# Editing a minibinder against a flagellar protein from Candidatus Marinimicrobia

Target, possibly a single domain of the protein: MDQVRSVPRTGSPGAVTDTRPASDVTPFSEILGNKIKESDGLKFSAHAVRRLDDRGIMLSQNELSRLESGVQKMVDKGAQSSLLLMDDNAYIVSVKNRTVITAMDMQAARENVFTNIDSVAFL

Starting binder: SNYVFDINLKENKVERRLTVKIKNENGEVLMENSLVKPMGEEFKERSIGDMLFAMFYLLAPEMTEEEIEKLTQKGKKETIDFLKQQ

This is the structural model for those sequences.
């Protein structure tokens, strides 16, 4: 079972540490710790993790890979902040920090007028 | 904090547009975002909070998530209070 990972930014605001308590389900903190060790991969804010938990969303390794690939495409295009659309969810991402800031369903996303993002991708 | 919230609601026959601007003490707009809903629908607290959190996260990379959450709660309360007066 794969869960959303979250990685703190060193000395930076908004990044999630993996100090959150684990549960009997494969804890996202354990998955997160493994991902941090291996790469400069995608990180998740505590806020984003909470939003995914609120919706009962447990991202698989495949879904995490799709999100990471999407972020890399935005890096290659020189984007700094992105809206990434995958399945029925929208992810606001700081491309600069490789961090998912928050997540919402597509209905909530449609209600937003985003003036602080510079790119969009369907994954 | 040194941030001021400027909250505006525009409505027409079709939709409601809630705009929140984050300003510094000098009145300069640092960040702005809007939520749009059909007329007759209410803005959800979660949506306002998510919007504000993302705004502060992008605005101030030096702030911790705890600091961002505190500012988000302040802006959310001010926005909800504004909406109650409408």

Every structure and outcome below is a computed prediction, and no binding has been measured.

## Design 1

What happens when the binder takes E32A in its third strand and E62I in a loop?

Prediction: The pair is expected to hurt greatly, so the starting binder remains the parent sequence. Ala32 keeps the backbone hydrogen bond to target Thr115, and neither residue at position 62 touches the target consistently. The contacts do not explain the loss, and neither edit can be singled out.

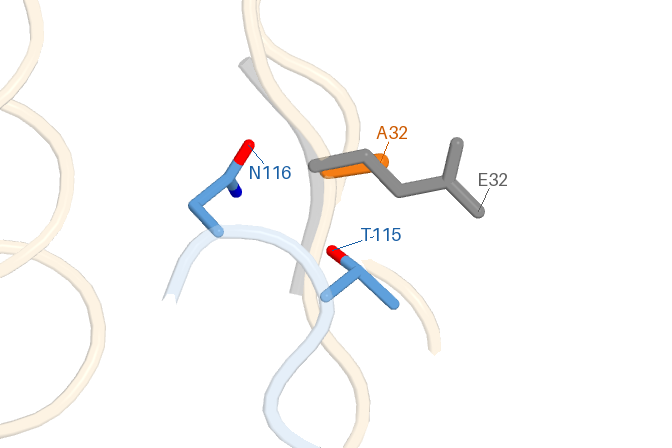
E32A near target Thr115 and Asn116, with the old side chain gray, the new one orange and target residues blue. Dashes in these pictures mark polar contacts in a single prediction; some don't hold up in repeat predictions, and the text doesn't count them.

## Design 2

How does N33Q, in the third strand, affect the interface?

Prediction: The modelled interface improves, and N33Q joins the parent sequence. Asn33 hydrogen-bonds to target Asn112 and the Thr115 backbone, whereas Gln33 bonds to Asn112 and Asn116. Binder Arg46 also gains packing against target Asp54, as does binder Leu58 against target Asn116. The longer amide may fit this polar target loop more comfortably.

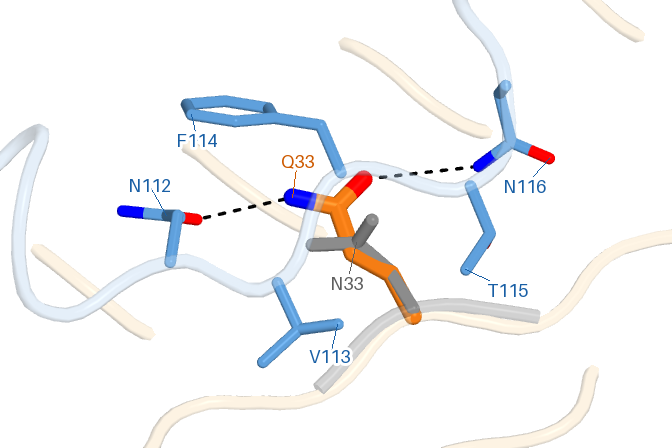
N33Q beside target residues Asn112 through Asn116.

## Design 3

What does E65I do in the binder's second helix?

Prediction: It is predicted to be very harmful and is discarded. Glu65 packs against target Ser45 and Ala46 and hydrogen-bonds to the Ala46 backbone, at the start of a helix. With isoleucine, whose side chain cannot accept that bond, no reliable complex emerges.

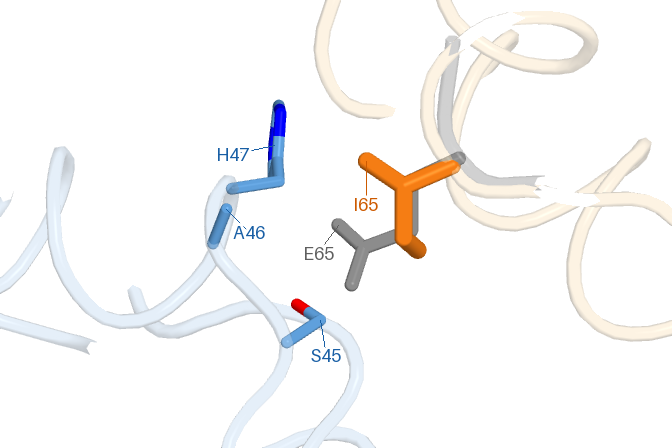
E65I laid onto the earlier pose, with target Ser45, Ala46 and His47.

## Design 4

What follows from L35G in the third strand?

Prediction: The modelled interface deteriorates sharply, and Leu35 stays. Leucine rests against target Asn112, while the glycine variant has no dependable placement. Glycine removes that packing and may also loosen a strand whose neighboring residues bond to the target's backbone.

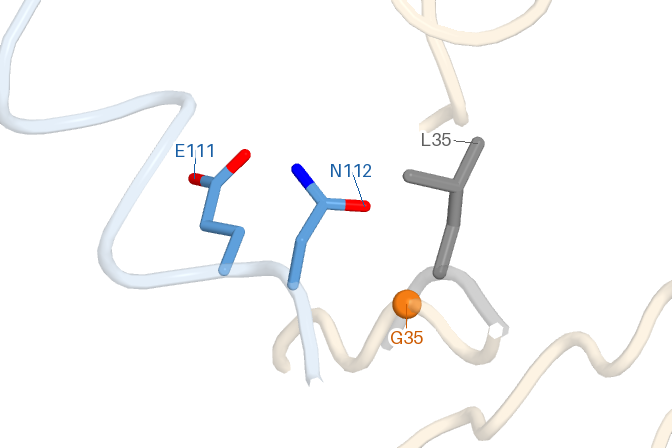
L35G near target Glu111 and Asn112.

## Design 5

How does the binder fare with D50I in its first helix?

Prediction: This edit is expected to hurt badly and is dropped. Asp50 hydrogen-bonds to target His47, and both packs and forms a salt bridge with target Arg51. Isoleucine offers neither polar interaction, a likely reason the binding mode becomes uncertain.

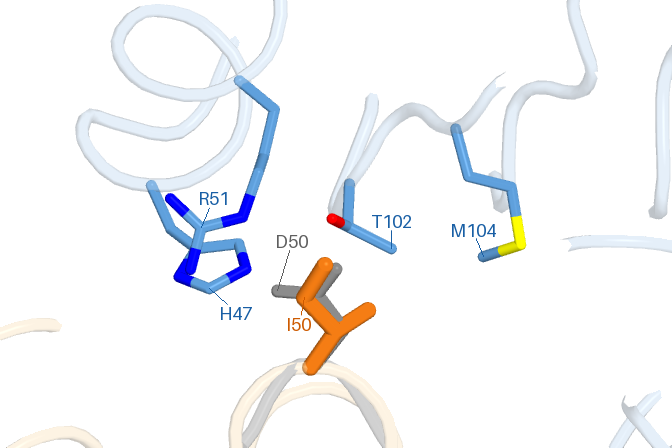
D50I laid onto the earlier pose, with target His47, Arg51, Thr102 and Met104.

## Design 6

What comes of combining S34L in the third strand with F53T in the first helix?

Prediction: Together they are predicted to be very harmful, and neither is kept. Ser34 packs on target Val113 and pairs with it backbone to backbone, while Phe53 lies against target His47 and Ile101. The variant has no convincing docked position. Crowding by leucine, loss of the aromatic ring, or both could be responsible.

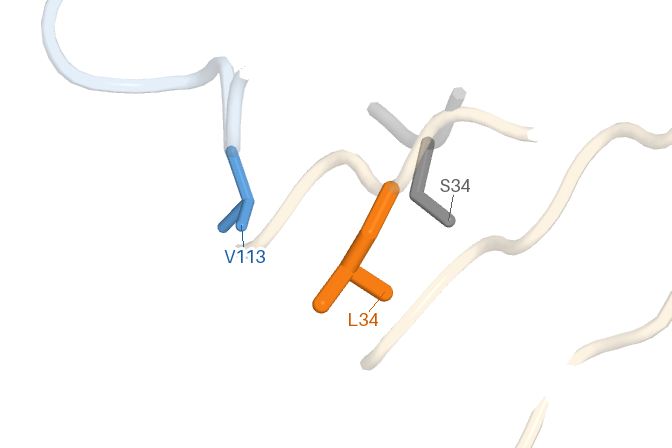
S34L beside target Val113.

## Design 7

What is the effect of K37F in the third strand?

Prediction: The modelled interface deteriorates severely, so the parent sequence stands. Lys37 lies against target Glu111 and forms a salt bridge with it. Phenylalanine cannot complement that negative charge, which may be why the complex is no longer modelled reliably.

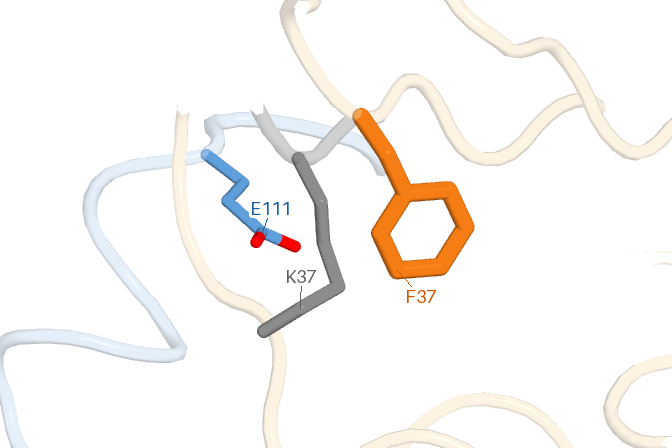
K37F beside target Glu111.

## Design 8

How do M31L in the third strand and E65D in the second helix perform together?

Prediction: They are expected to hurt and are set aside. Leu31 packs on target Asn116 as methionine does. Asp65 keeps the bond to the target's Ala46 backbone and gains a salt bridge with target Arg20, but loses glutamate's packing on Ser45 and Ala46. Binder Tyr57 gains a hydrogen bond to target Thr99, and binder Glu32 loses its backbone bond to target Asn116. The shorter acid may fit less snugly, though its effect is not isolated.

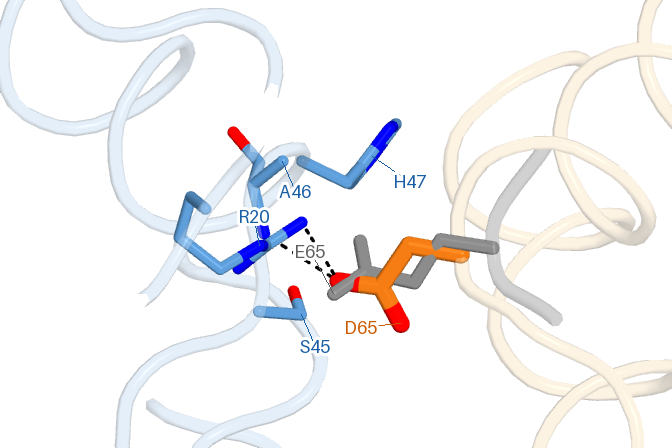
E65D with target Arg20, Ser45, Ala46 and His47.

## Design 9

What does E65N alone do in the second helix?

Prediction: It is predicted to be highly harmful and is rejected. Glu65's contacts with target Ser45 and Ala46 give way to an uncertain placement. Since the aspartate design stays docked, charge may matter more than polarity alone: exposed backbone NH groups at the start of a helix favor a carboxylate.

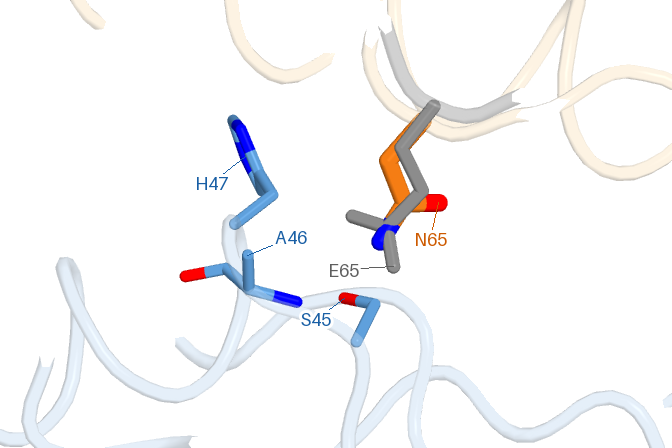
E65N laid onto the earlier pose, with target Ser45, Ala46 and His47.

## Design 10

And what about E65M at the same position?

Prediction: The modelled interface deteriorates drastically, and Glu65 remains. Methionine has similar reach but cannot reproduce glutamate's bond to the target's Ala46 backbone, and no trustworthy pose appears. Of the residues tried here, only the acids preserve a defined complex.

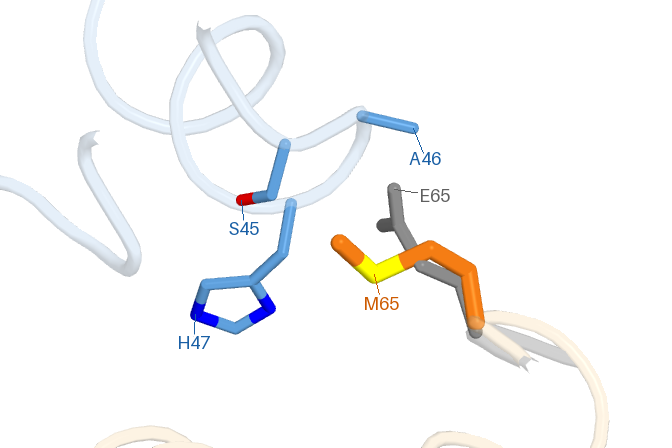
E65M laid onto the earlier pose, with target Ser45, Ala46 and His47.

## Design 11

What happens with Q33T in the third strand?

Prediction: The edit is expected to hurt substantially, so Gln33 is retained. Threonine trades the hydrogen bonds to target Asn112 and Asn116 for a bond to the Val113 backbone. Binder Ala54 gains packing on target Ile92, but binder Leu58 loses its contact with target Asn116. Both asparagine and glutamine reach Asn112, suggesting that an amide suits this site better than a short hydroxyl.

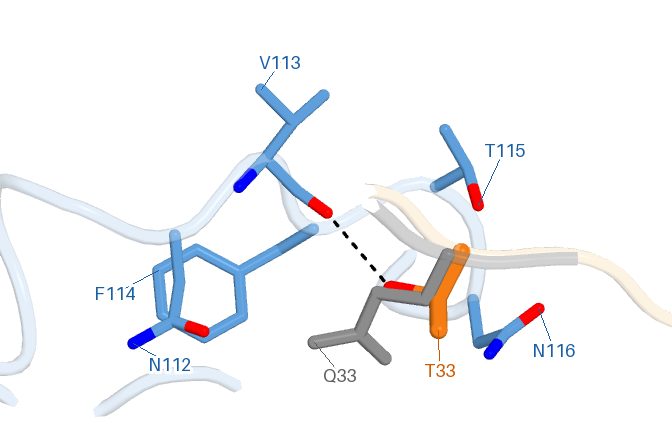
Q33T beside target residues Asn112 through Asn116.

## Design 12

How does A54V in the first helix change things?

Prediction: It is predicted to be very helpful and enters the parent sequence. Ala54 only grazes target Ile101, whereas valine packs against target Ile92 and Thr102, probably filling nonpolar space that alanine leaves open. Binder Tyr57 gains a hydrogen bond to target Asn97. Binder Gln33 loses its bond to target Asn116, so that bond appears dispensable.

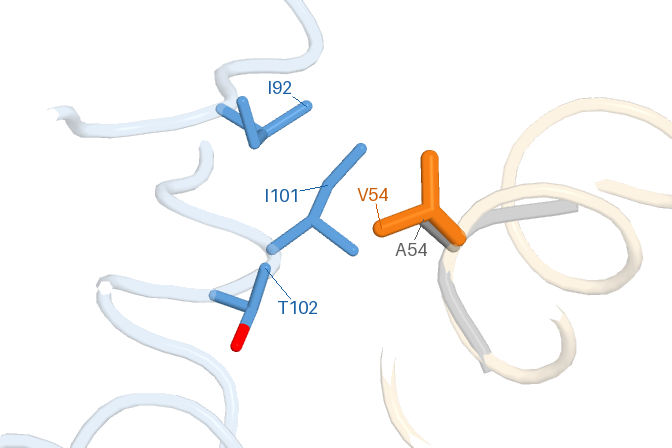
A54V among target Ile92, Ile101 and Thr102.

## Design 13

What does the neighboring edit M55W do?

Prediction: The modelled interface deteriorates markedly, and the edit is not kept. Methionine and tryptophan both merely brush target Asn116. Binder Val54 gains packing on target Ile101, while binder Glu32 loses its backbone bond to target Asn116. These small shifts do not readily explain so large a loss.

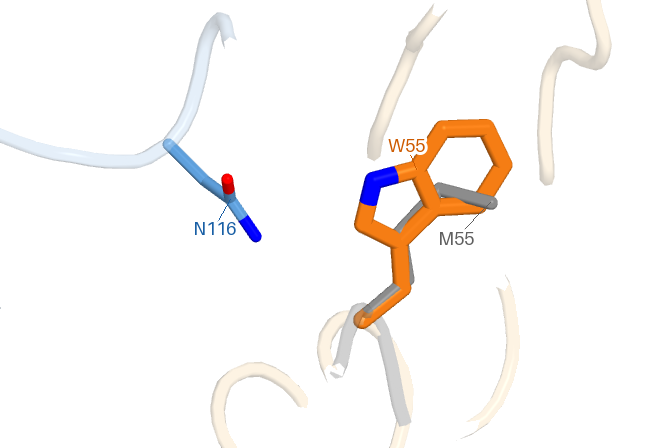
M55W near target Asn116.

## Design 14

What results from L58N in the first helix?

Prediction: It is predicted to be harmless but brings no gain, so Leu58 stays. Leucine packs against target Ser81, Ile101 and Asn116, while asparagine only skims the last two. Binder Glu32 again loses its backbone bond to target Asn116. Neither that bond nor leucine's packing seems essential.

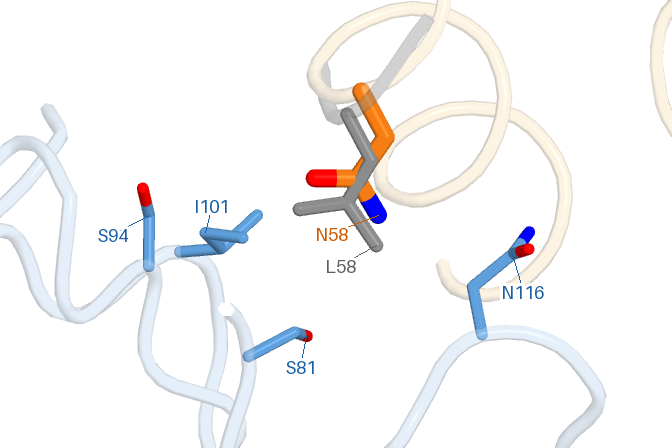
L58N with target Ser81, Ser94, Ile101 and Asn116.

## Design 15

How does Y57Q, also in the first helix, turn out?

Prediction: It is expected to hurt a great deal and is discarded. Tyr57 covers target Ser94, Thr99 and Ile101 and hydrogen-bonds to Asn97. Glutamine keeps only the Ile101 contact, and binder Arg46 stops packing on target Asp54. A broad ring with a polar tip seems well matched to this mixed surface.

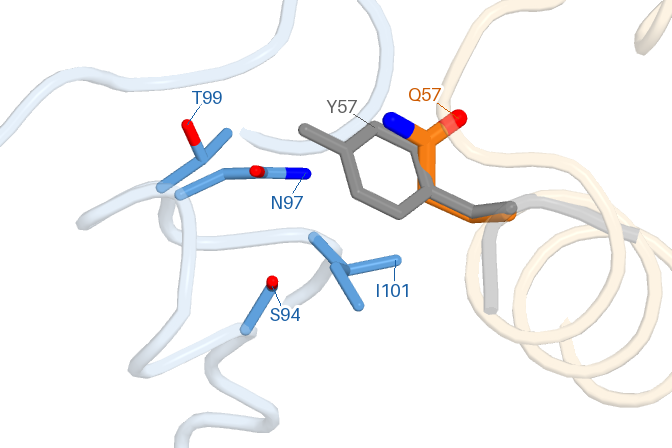
Y57Q with target Ser94, Asn97, Thr99 and Ile101.

## Design 16

What do R46E and G49E do together in the first helix?

Prediction: The modelled interface improves, and both edits pass into the parent sequence. Binder Arg46 packs on target Arg51 and Asp54 and forms a salt bridge with the aspartate, but sits near Arg51's like charge. Glu46 instead makes a hydrogen bond involving the backbone with Arg51. Gly49 has no lasting contact, whereas Glu49 packs on target His47 and forms a salt bridge with Arg51. Binder Asp50 also gains a bond to target Thr102. Better charge matching is a plausible cause, though the credit cannot be divided.

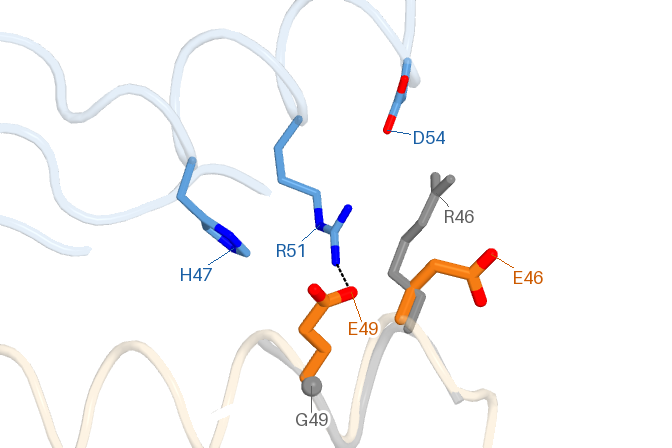
R46E and G49E with target His47, Arg51 and Asp54.

## Design 17

What is the result of L35M in the third strand with Y57E in the first helix?

Prediction: The pair is expected to hurt, leaving the parent sequence unchanged. Met35 packs on target Asn112 as leucine does. Glu57 still touches target Ile101 but loses tyrosine's contacts with Ser94, Asn97 and Thr99. The resemblance to Y57Q points toward the missing ring, although L35M may contribute.

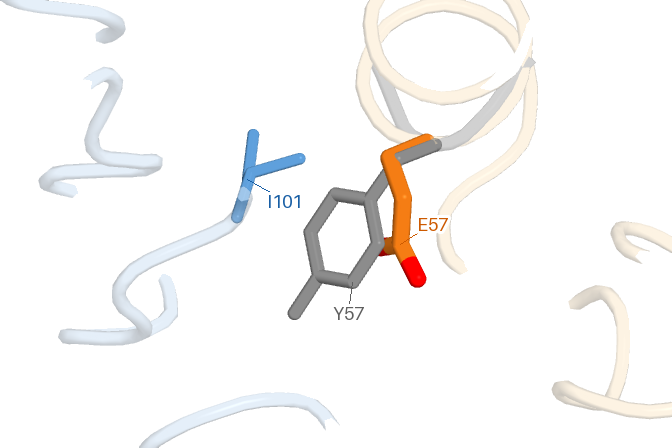
Y57E near target Ile101, with the old binder laid onto the new pose.

## The resulting binder

The best sequence is design 16: SNYVFDINLKENKVERRLTVKIKNENGEVLMEQSLVKPMGEEFKEESIEDMLFVMFYLLAPEMTEEEIEKLTQKGKKETIDFLKQQ

It carries N33Q, R46E, G49E and A54V, and its confidently modelled interface is predicted to be far better than the starting one.

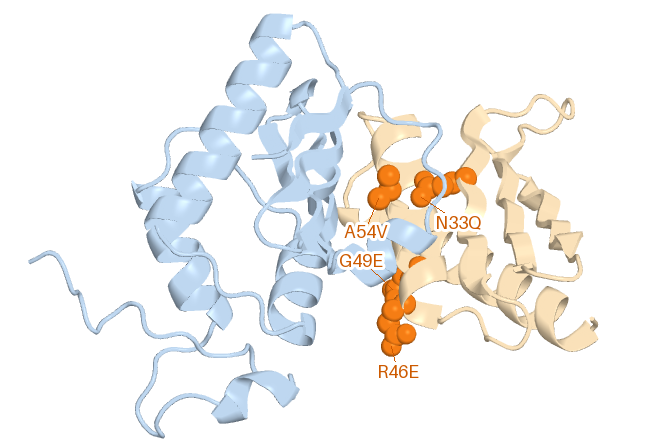
The final complex, with the target pale blue, the binder pale orange and the changed side chains as orange spheres.

## What this target wants from a binder

The predictions favor a binder strand, around positions 32 to 37, that makes backbone hydrogen bonds along the target's Glu111 to Asn116 loop. On that strand they favor glutamine at 33 for target Asn112, a packing side chain such as leucine at 35, and a positive residue at 37 for target Glu111.

On the first helix, they favor acids facing the target's His47, Arg51 and Arg55: Asp50, supported by the Glu46 and Glu49 pair. Nonpolar contact comes from Val54 against target Ile92 and Tyr57 across target Ser94, Thr99 and Ile101. Phe53 packs nearby, though it is never tested alone, and position 58 tolerates asparagine. On the second helix, glutamate at 65 is favored for the target's backbone at Ala46 and His47.

The predictions argue against hydrophobic replacements at 37 or 50, uncharged residues at 65, threonine at 33, glycine at 35, tryptophan at 55 and loss of the ring at 57.